# Mutating a nanobody against a helix-turn-helix protein

The target is a helix-turn-helix domain-containing protein from Gammaproteobacteria.

Target sequence: MTIQEMLQKLIELGFSQRAIAERVGVSQPTIYRATQGAAIRYEAGRAIELLYREQLKLSDSCQSKDC

Starting nanobody: DVQLVESGGGLVQAGGSLRLSCAASGFTDKNLPMYWGRQAPGKGREWVSDIAVLSGKPYYASSVKGRFTISRDNAKNTLYLQMNNLKPEDTALYYCVKGIRTSSGSLEAVWGQGTQVTVSS

A model of the two together, with the target as the first chain:
Amino acid sequence: MTIQEMLQKLIELGFSQRAIAERVGVSQPTIYRATQGAAIRYEAGRAIELLYREQLKLSDSCQSKDC
Amino acid sequence: DVQLVESGGGLVQAGGSLRLSCAASGFTDKNLPMYWGRQAPGKGREWVSDIAVLSGKPYYASSVKGRFTISRDNAKNTLYLQMNNLKPEDTALYYCVKGIRTSSGSLEAVWGQGTQVTVSS
Repeated sequence: MTIQEMLQKLIELGFSQRAIAERVGVSQPTIYRATQGAAIRYEAGRAIELLYREQLKLSDSCQSKDC
Repeated sequence: DVQLVESGGGLVQAGGSLRLSCAASGFTDKNLPMYWGRQAPGKGREWVSDIAVLSGKPYYASSVKGRFTISRDNAKNTLYLQMNNLKPEDTALYYCVKGIRTSSGSLEAVWGQGTQVTVSS
């Protein structure tokens, strides 16, 4: 999954972009730009991935959920 | 059907405390998040606190950190928010949100109706 897709899932679960930004430690405009497909620093992308995994108990057993 | 019912709000003086509860009923997925938000009059929704699904670690918005404590009773399927040292700026409708997976496999959020907290100065 891309960072853009992870952010979309968090937003679908009701997290605002501001909430994500505060949890991740970046500005809210940075999250907005990432939802639009902009590149994001490795550290911020890692933090988004960790937030996503903590909020959705997902295994990596099927990354083809869109299969 | 998932329903969320918040309770415990009220009128309190600054410096006071309240304990909010959110009871979830119906079929719920424990692997999806449940958290507190709030909405002050004339303002947008604000995330307040959540408990991470996997680790159980609590997280707080900077505006409430050190004053609010989130907890969960798995046996009662209930989420709590202990609010101490309340300030007038904490005045808002407090609501809980629960992530759910629909029968089609999609993710959605269910929102409670909210409980009003009013902090007088």

Every structure and binding outcome here is a computational prediction, and none comes from an experiment.

## Round 1: Asn31Ser/Leu32Asp

Taken as a pair, Asn31Ser/Leu32Asp in CDR1 appears to disfavor predicted binding. In the starting design, our first baseline, Asn31 makes a backbone hydrogen bond with target Lys57, and Leu32 rests on target Leu56. The mutant cannot be placed reliably. A carboxylate facing leucine is a plausible problem, but either mutation could be responsible.

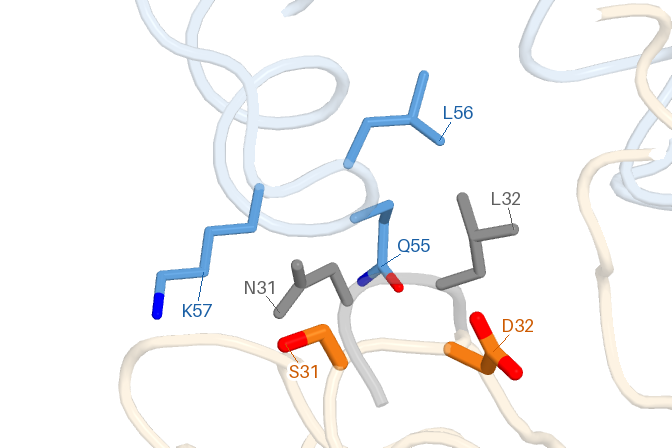
Asn31Ser/Leu32Asp overlaid on the earlier pose, with old side chains gray, new ones orange, and target Gln55, Leu56 and Lys57 blue. These views use one predicted model apiece and draw its polar contacts as dashes; some don't hold up in repeat predictions, and the text doesn't count them.

## Round 2: Ile100Arg

Per the model, Ile100Arg in CDR3 probably leaves recognition of the target intact. Ile100 has no persistent contact, and arginine only grazes target Leu13. Binder Leu32 picks up target Ser59, but with no net benefit the baseline stays.

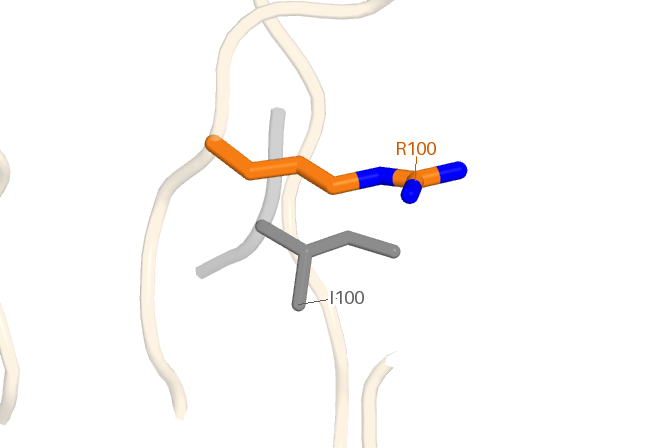
Ile100Arg, with no target residue near enough to draw.

## Round 3: Tyr35Ile

With Tyr35Ile in CDR1, affinity for the target is predicted to decrease. Tyr35 lies against target loop residues Gly14 and Phe15 and hydrogen-bonds to their backbone. Isoleucine has neither the reach nor the hydroxyl, which may be why no clear binding mode emerges. Tyrosine stays.

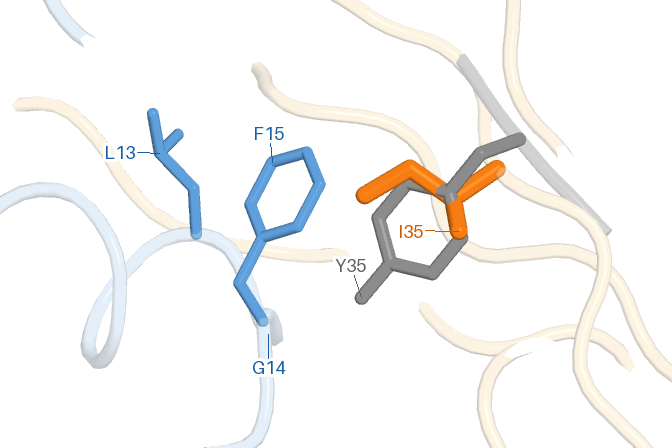
Tyr35Ile overlaid on the earlier pose beside target Leu13, Gly14 and Phe15.

## Round 4: Ser55Asp

Taken on its own, Ser55Asp in CDR2 appears to favor predicted binding, and it enters the baseline. Serine only brushes target Glu54, and aspartate holds no steady contact, while binder Tyr59 gains packing against that glutamate. The benefit may be indirect, since the aspartate's own contacts do not explain it.

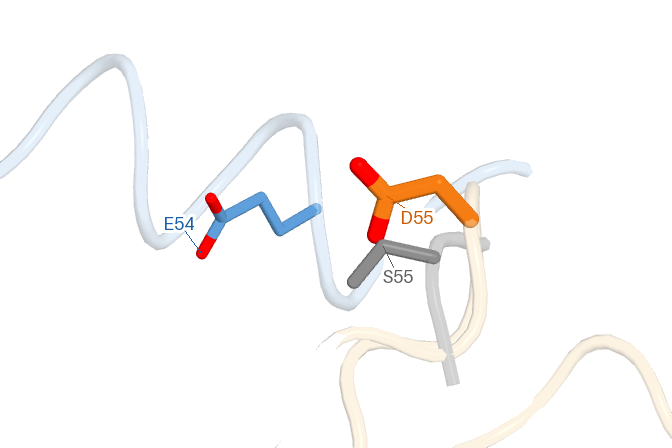
Ser55Asp near target Glu54.

## Round 5: Val97Thr

Per the model, Val97Thr at the base of CDR3 probably impairs recognition, and it is dropped. Both side chains just reach target Leu13, so the contacts offer no explanation. Perhaps a hydroxyl is less welcome than a methyl beside that leucine.

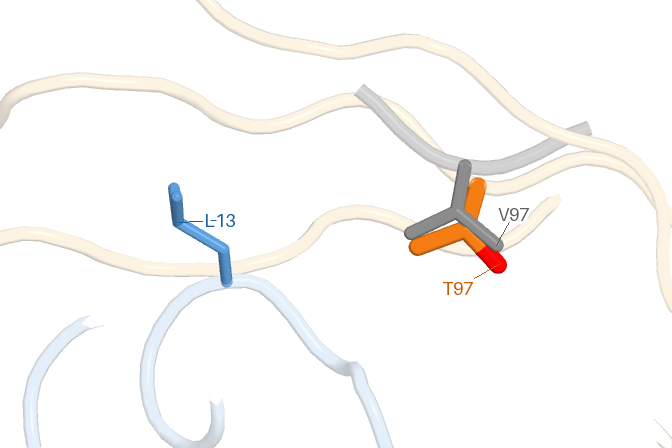
Val97Thr beside target Leu13.

## Round 6: Asn31Asp/Arg101Lys

With Asn31Asp/Arg101Lys, predicted affinity falls and the baseline holds. Asn31, which now only skims target Gln55 and Leu58, becomes an aspartate that packs and forms a salt bridge with target Lys57. In CDR3, lysine loses Arg101's faint contact with target Gln63. The two effects cannot be separated, but a new salt bridge evidently does not guarantee a gain.

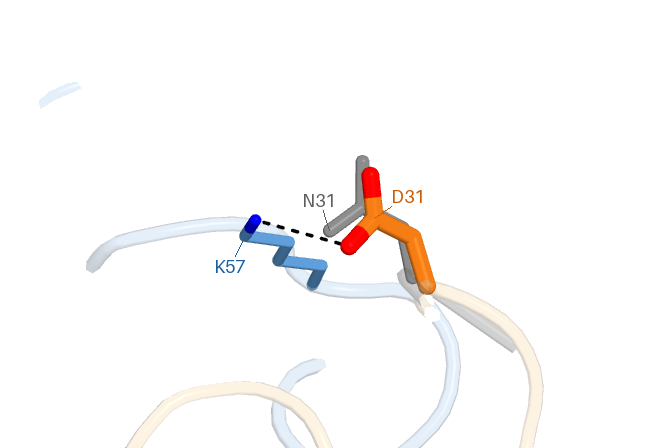
Asn31Asp beside target Lys57.

## Round 7: Asn31Gln

By itself, Asn31Gln appears to disfavor binding in the model and is not kept. The longer amide trades light contact with target Gln55 and Leu58 for proper packing on Leu58, and binder Tyr35 gains packing on target Gly14. These added contacts do not account for the decline.

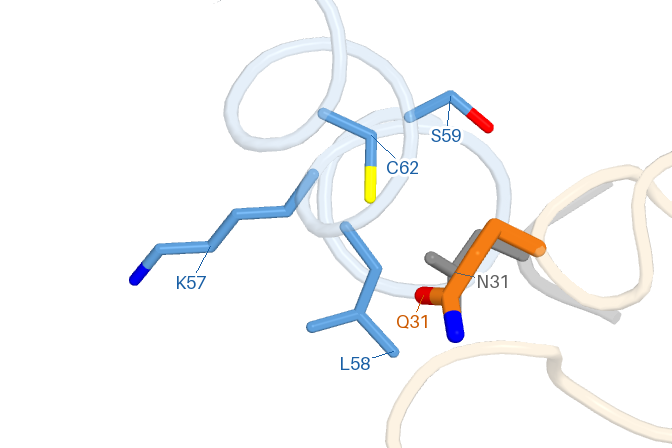
Asn31Gln with target Lys57, Leu58, Ser59 and Cys62.

## Round 8: Ile51Asn

Per the model, Ile51Asn in CDR2 probably impairs recognition severely. Ile51 hardly meets target Gln55, yet the mutant has no dependable pose. This position usually points into a nanobody's core, so a polar replacement may unsettle the support for CDR2. Isoleucine stays.

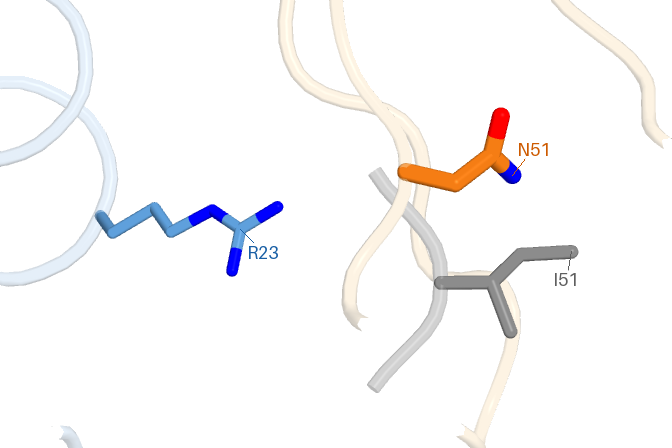
Ile51Asn with target Arg23.

## Round 9: Gly99Leu

With Gly99Leu in CDR3, affinity is expected to drop sharply. Gly99 sits just within reach of target Leu13, and the leucine variant finds no convincing placement. There may be no room for a side chain, or the loop may need glycine's backbone freedom. The baseline is unchanged.

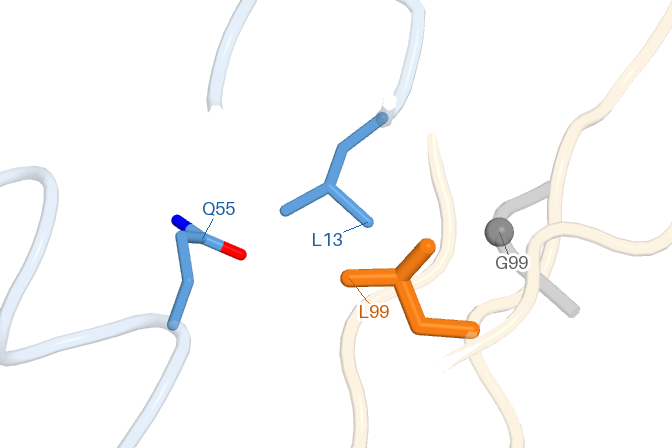
Gly99Leu near target Leu13 and Gln55.

## Round 10: Leu32Ile/Leu107Val

Taken together, Leu32Ile/Leu107Val appears to disfavor predicted binding strongly, and both are discarded. Leu32 lightly touches target Leu13 and Leu56, whereas Leu107 in CDR3 packs against both and against target Lys9. The mutant's pose is uncertain. Branching closer to the backbone may spoil the fit to this hydrophobic patch, though neither mutation can be singled out.

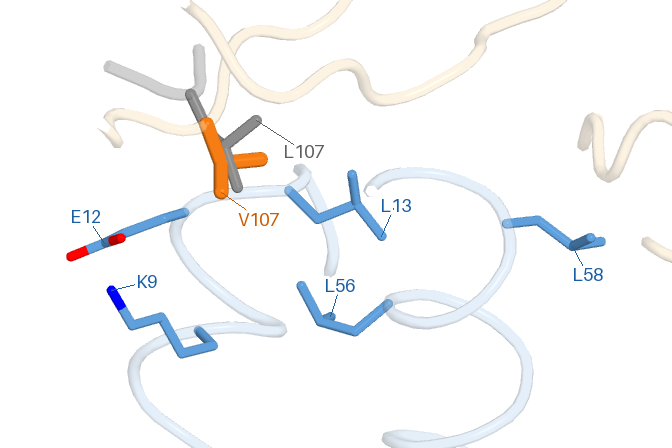
Leu107Val among target Lys9, Glu12, Leu13, Leu56 and Leu58.

## Round 11: Tyr35Arg/Tyr59Thr

Per the model, Tyr35Arg/Tyr59Thr probably does severe harm to recognition. Tyr35 hydrogen-bonds to the target's Gly14 and Phe15 backbone, while Tyr59 in CDR2 lies against target Arg23 and Glu54, hydrogen-bonding to the latter. No trustworthy complex emerges without them, perhaps because two aromatic surfaces vanish at once. Both tyrosines stay.

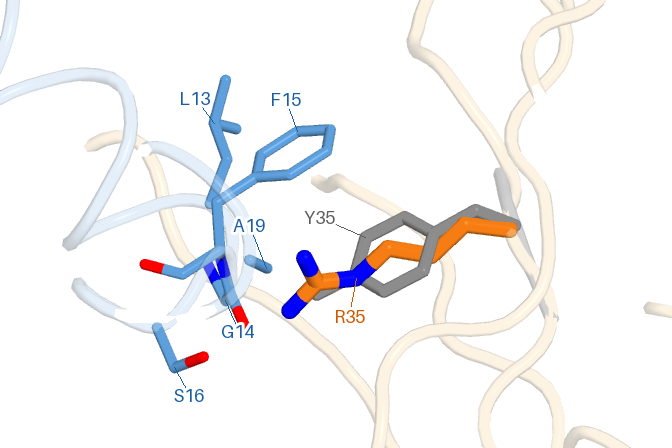
Tyr35Arg overlaid on the earlier pose near target Leu13, Gly14, Phe15, Ser16 and Ala19.

## Round 12: Thr102Val

With Thr102Val in CDR3, computed affinity decreases, so the baseline stands. Neither side chain has a lasting contact with the target, leaving the loss unexplained.

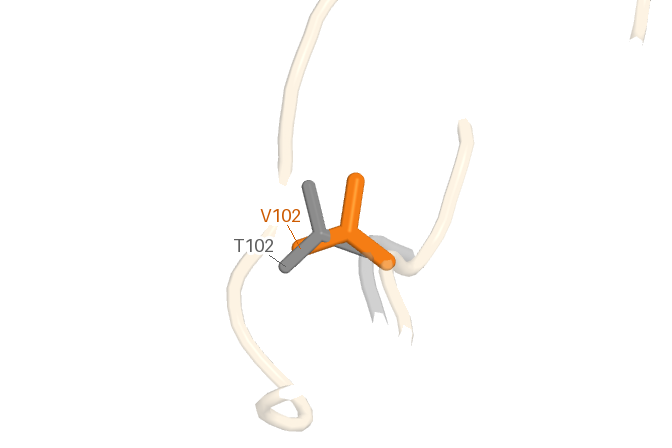
Thr102Val, with no target residue close enough to show.

## Round 13: Leu54Tyr

On its own, Leu54Tyr in CDR2 appears to disfavor modelled binding heavily and is set aside. Leu54 pairs backbone to backbone with target Glu54 and packs against target Glu54 and Lys57. Tyrosine keeps only a glancing contact with that glutamate, although binder Tyr35 gains packing on target Gly14. The rigid ring probably fits this helical surface less well than leucine.

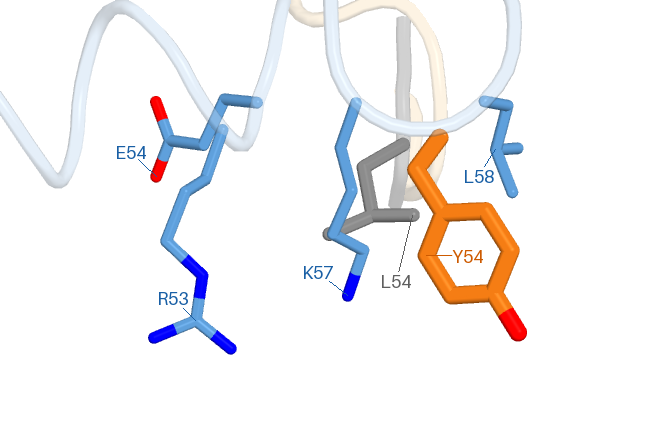
Leu54Tyr with target Arg53, Glu54, Lys57 and Leu58.

## Round 14: Leu107Gln

Per the model, Leu107Gln probably weakens recognition greatly. Leucine covers target Lys9, Leu13 and Leu56, and with glutamine the nanobody cannot be positioned with confidence. A polar amide presumably makes a poor partner for this patch, consistent with a need for leucine's shape and hydrophobicity. Leucine is retained.

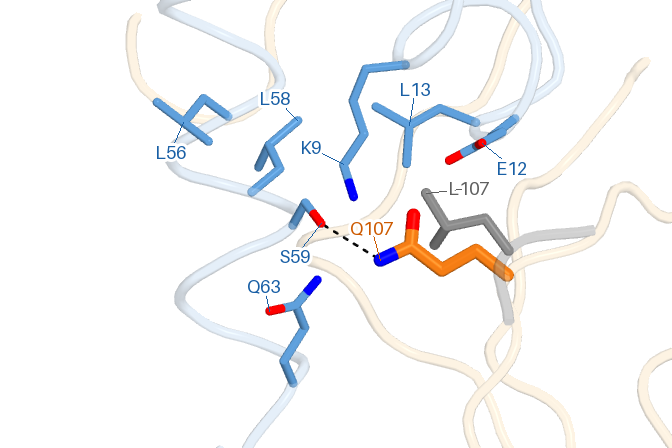
Leu107Gln amid target residues including Lys9, Leu13 and Leu56.

## Round 15: Pro33Gln

With Pro33Gln in CDR1, affinity is predicted to fall. Proline nestles against target Leu13, Phe15 and Gln55. Glutamine keeps only Phe15 of these, adds a hydrogen bond to target Arg23, and the pose shifts.

Binder Tyr35, Val53 and Tyr59 gain packing on target Gly14, Leu58 and Glu22, respectively. However, binder Trp47 loses its packing on target Arg23, Ala52 its packing on target Glu54, and Asp50 its hydrogen bond to target Gln55. Compact proline seems to seat the whole interface better, and it stays.

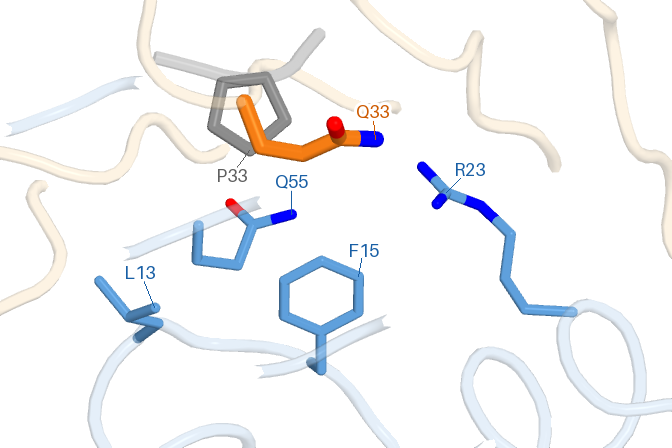
Pro33Gln among target Leu13, Phe15, Arg23 and Gln55.

## Round 16: Tyr35Asn/Gly99Asp

As a pair, Tyr35Asn/Gly99Asp appears highly unfavorable for predicted binding and is not carried forward. No reliable pose results. Asparagine is probably too short to reproduce tyrosine's bonds to the target's Gly14 and Phe15 backbone, and aspartate would add bulk and charge where glycine skims target Leu13. Their separate costs are unknown.

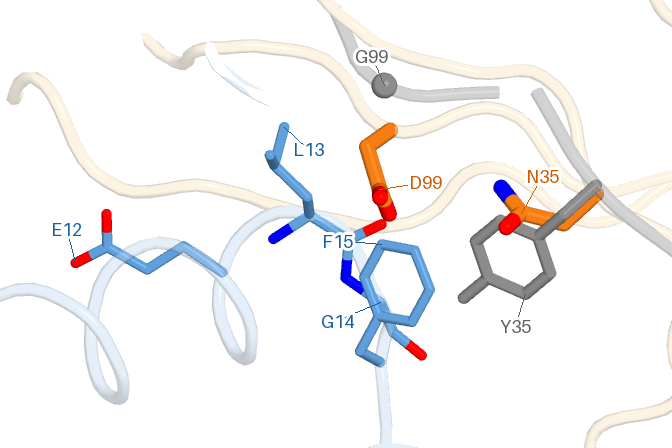
Tyr35Asn/Gly99Asp overlaid on the earlier pose beside target Glu12, Leu13, Gly14 and Phe15.

## Round 17: Asn31Tyr/Thr102Val

Per the model, Asn31Tyr/Thr102Val probably enhances recognition greatly, and both mutations join the baseline. Where Asn31 merely brushes target Gln55 and Leu58, tyrosine spreads across target Leu58, Ser59 and Cys62. The backbones of binder Ile51 and Val53 also gain hydrogen bonds to target Gln55.

Position 102 still has no steady contact, and Thr102Val alone is unfavorable in round 12, so the gain points to Tyr31. Its broad ring plausibly covers a surface that the smaller polar side chains cannot.

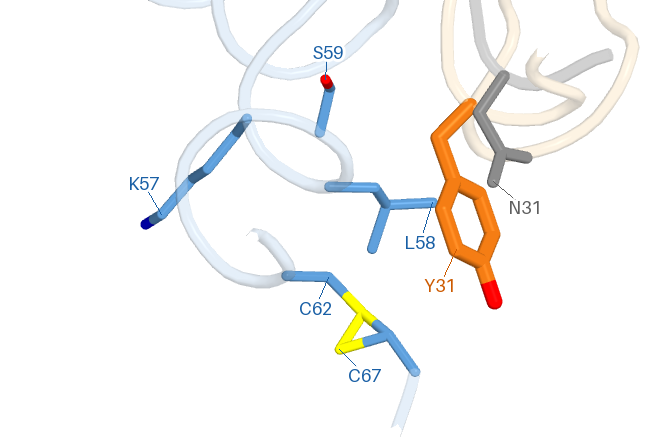
Asn31Tyr with target Lys57, Leu58, Ser59, Cys62 and Cys67.

## Round 18: Leu54Tyr

With Leu54Tyr on this new baseline, predicted affinity again drops steeply, and leucine stays. This time tyrosine preserves leucine's backbone bond to target Glu54 and its packing on target Glu54 and Leu58. But binder Ile51 and Val53 lose their backbone bonds to target Gln55, suggesting that accommodating the ring disturbs the neighboring stretch of CDR2.

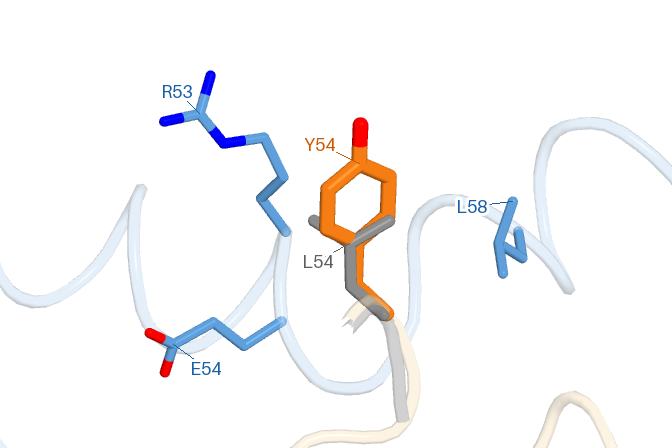
Leu54Tyr beside target Arg53, Glu54 and Leu58.

## The best design

The round 17 design, Asn31Tyr/Ser55Asp/Thr102Val relative to the start, is the best overall. It is predicted to bind far better than the starting nanobody, with a confidently modelled interface.

Final sequence: DVQLVESGGGLVQAGGSLRLSCAASGFTDKYLPMYWGRQAPGKGREWVSDIAVLDGKPYYASSVKGRFTISRDNAKNTLYLQMNNLKPEDTALYYCVKGIRVSSGSLEAVWGQGTQVTVSS

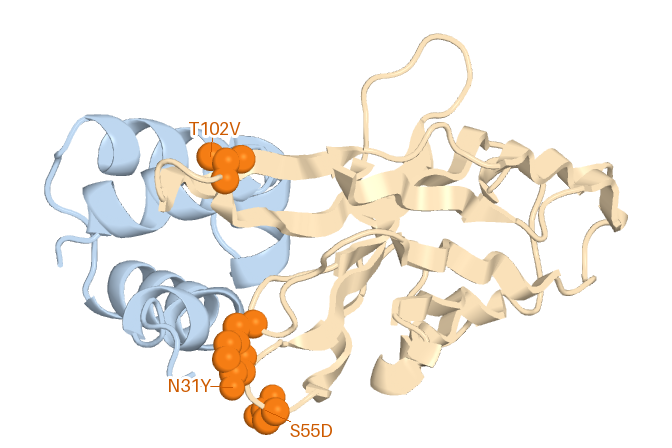
The final complex, with the target pale blue, the binder pale orange, and the Asn31Tyr/Ser55Asp/Thr102Val side chains as orange spheres.

## What this target wants from a binder

The predictions favor close nonpolar packing around target Leu13, supplied by binder Pro33, Leu107 and Ala109, with glycine at position 99. They also favor tyrosine at 35, bonding to the target backbone from Leu13 to Phe15, and at 31, covering target Leu58, Ser59 and Cys62.

In the favored complex, target Arg23 meets an acid, binder Asp50, and the aromatic rings of binder Trp47 and Tyr59. The CDR2 backbone at Ile51, Val53 and Leu54 hydrogen-bonds to the target's Glu54 and Gln55 segment, with aspartate preferred to serine at binder position 55. Binder Arg101 adds a salt bridge to target Asp60. Several of these positions are never mutated alone, so their roles rest on the modelled structure.

The predictions argue against polar replacements at binder positions 33, 51, 97 and 107, added bulk at 99, tyrosine at 54, and giving up Tyr35. They favor extending coverage from position 31 while preserving the central packing and backbone hydrogen bonds.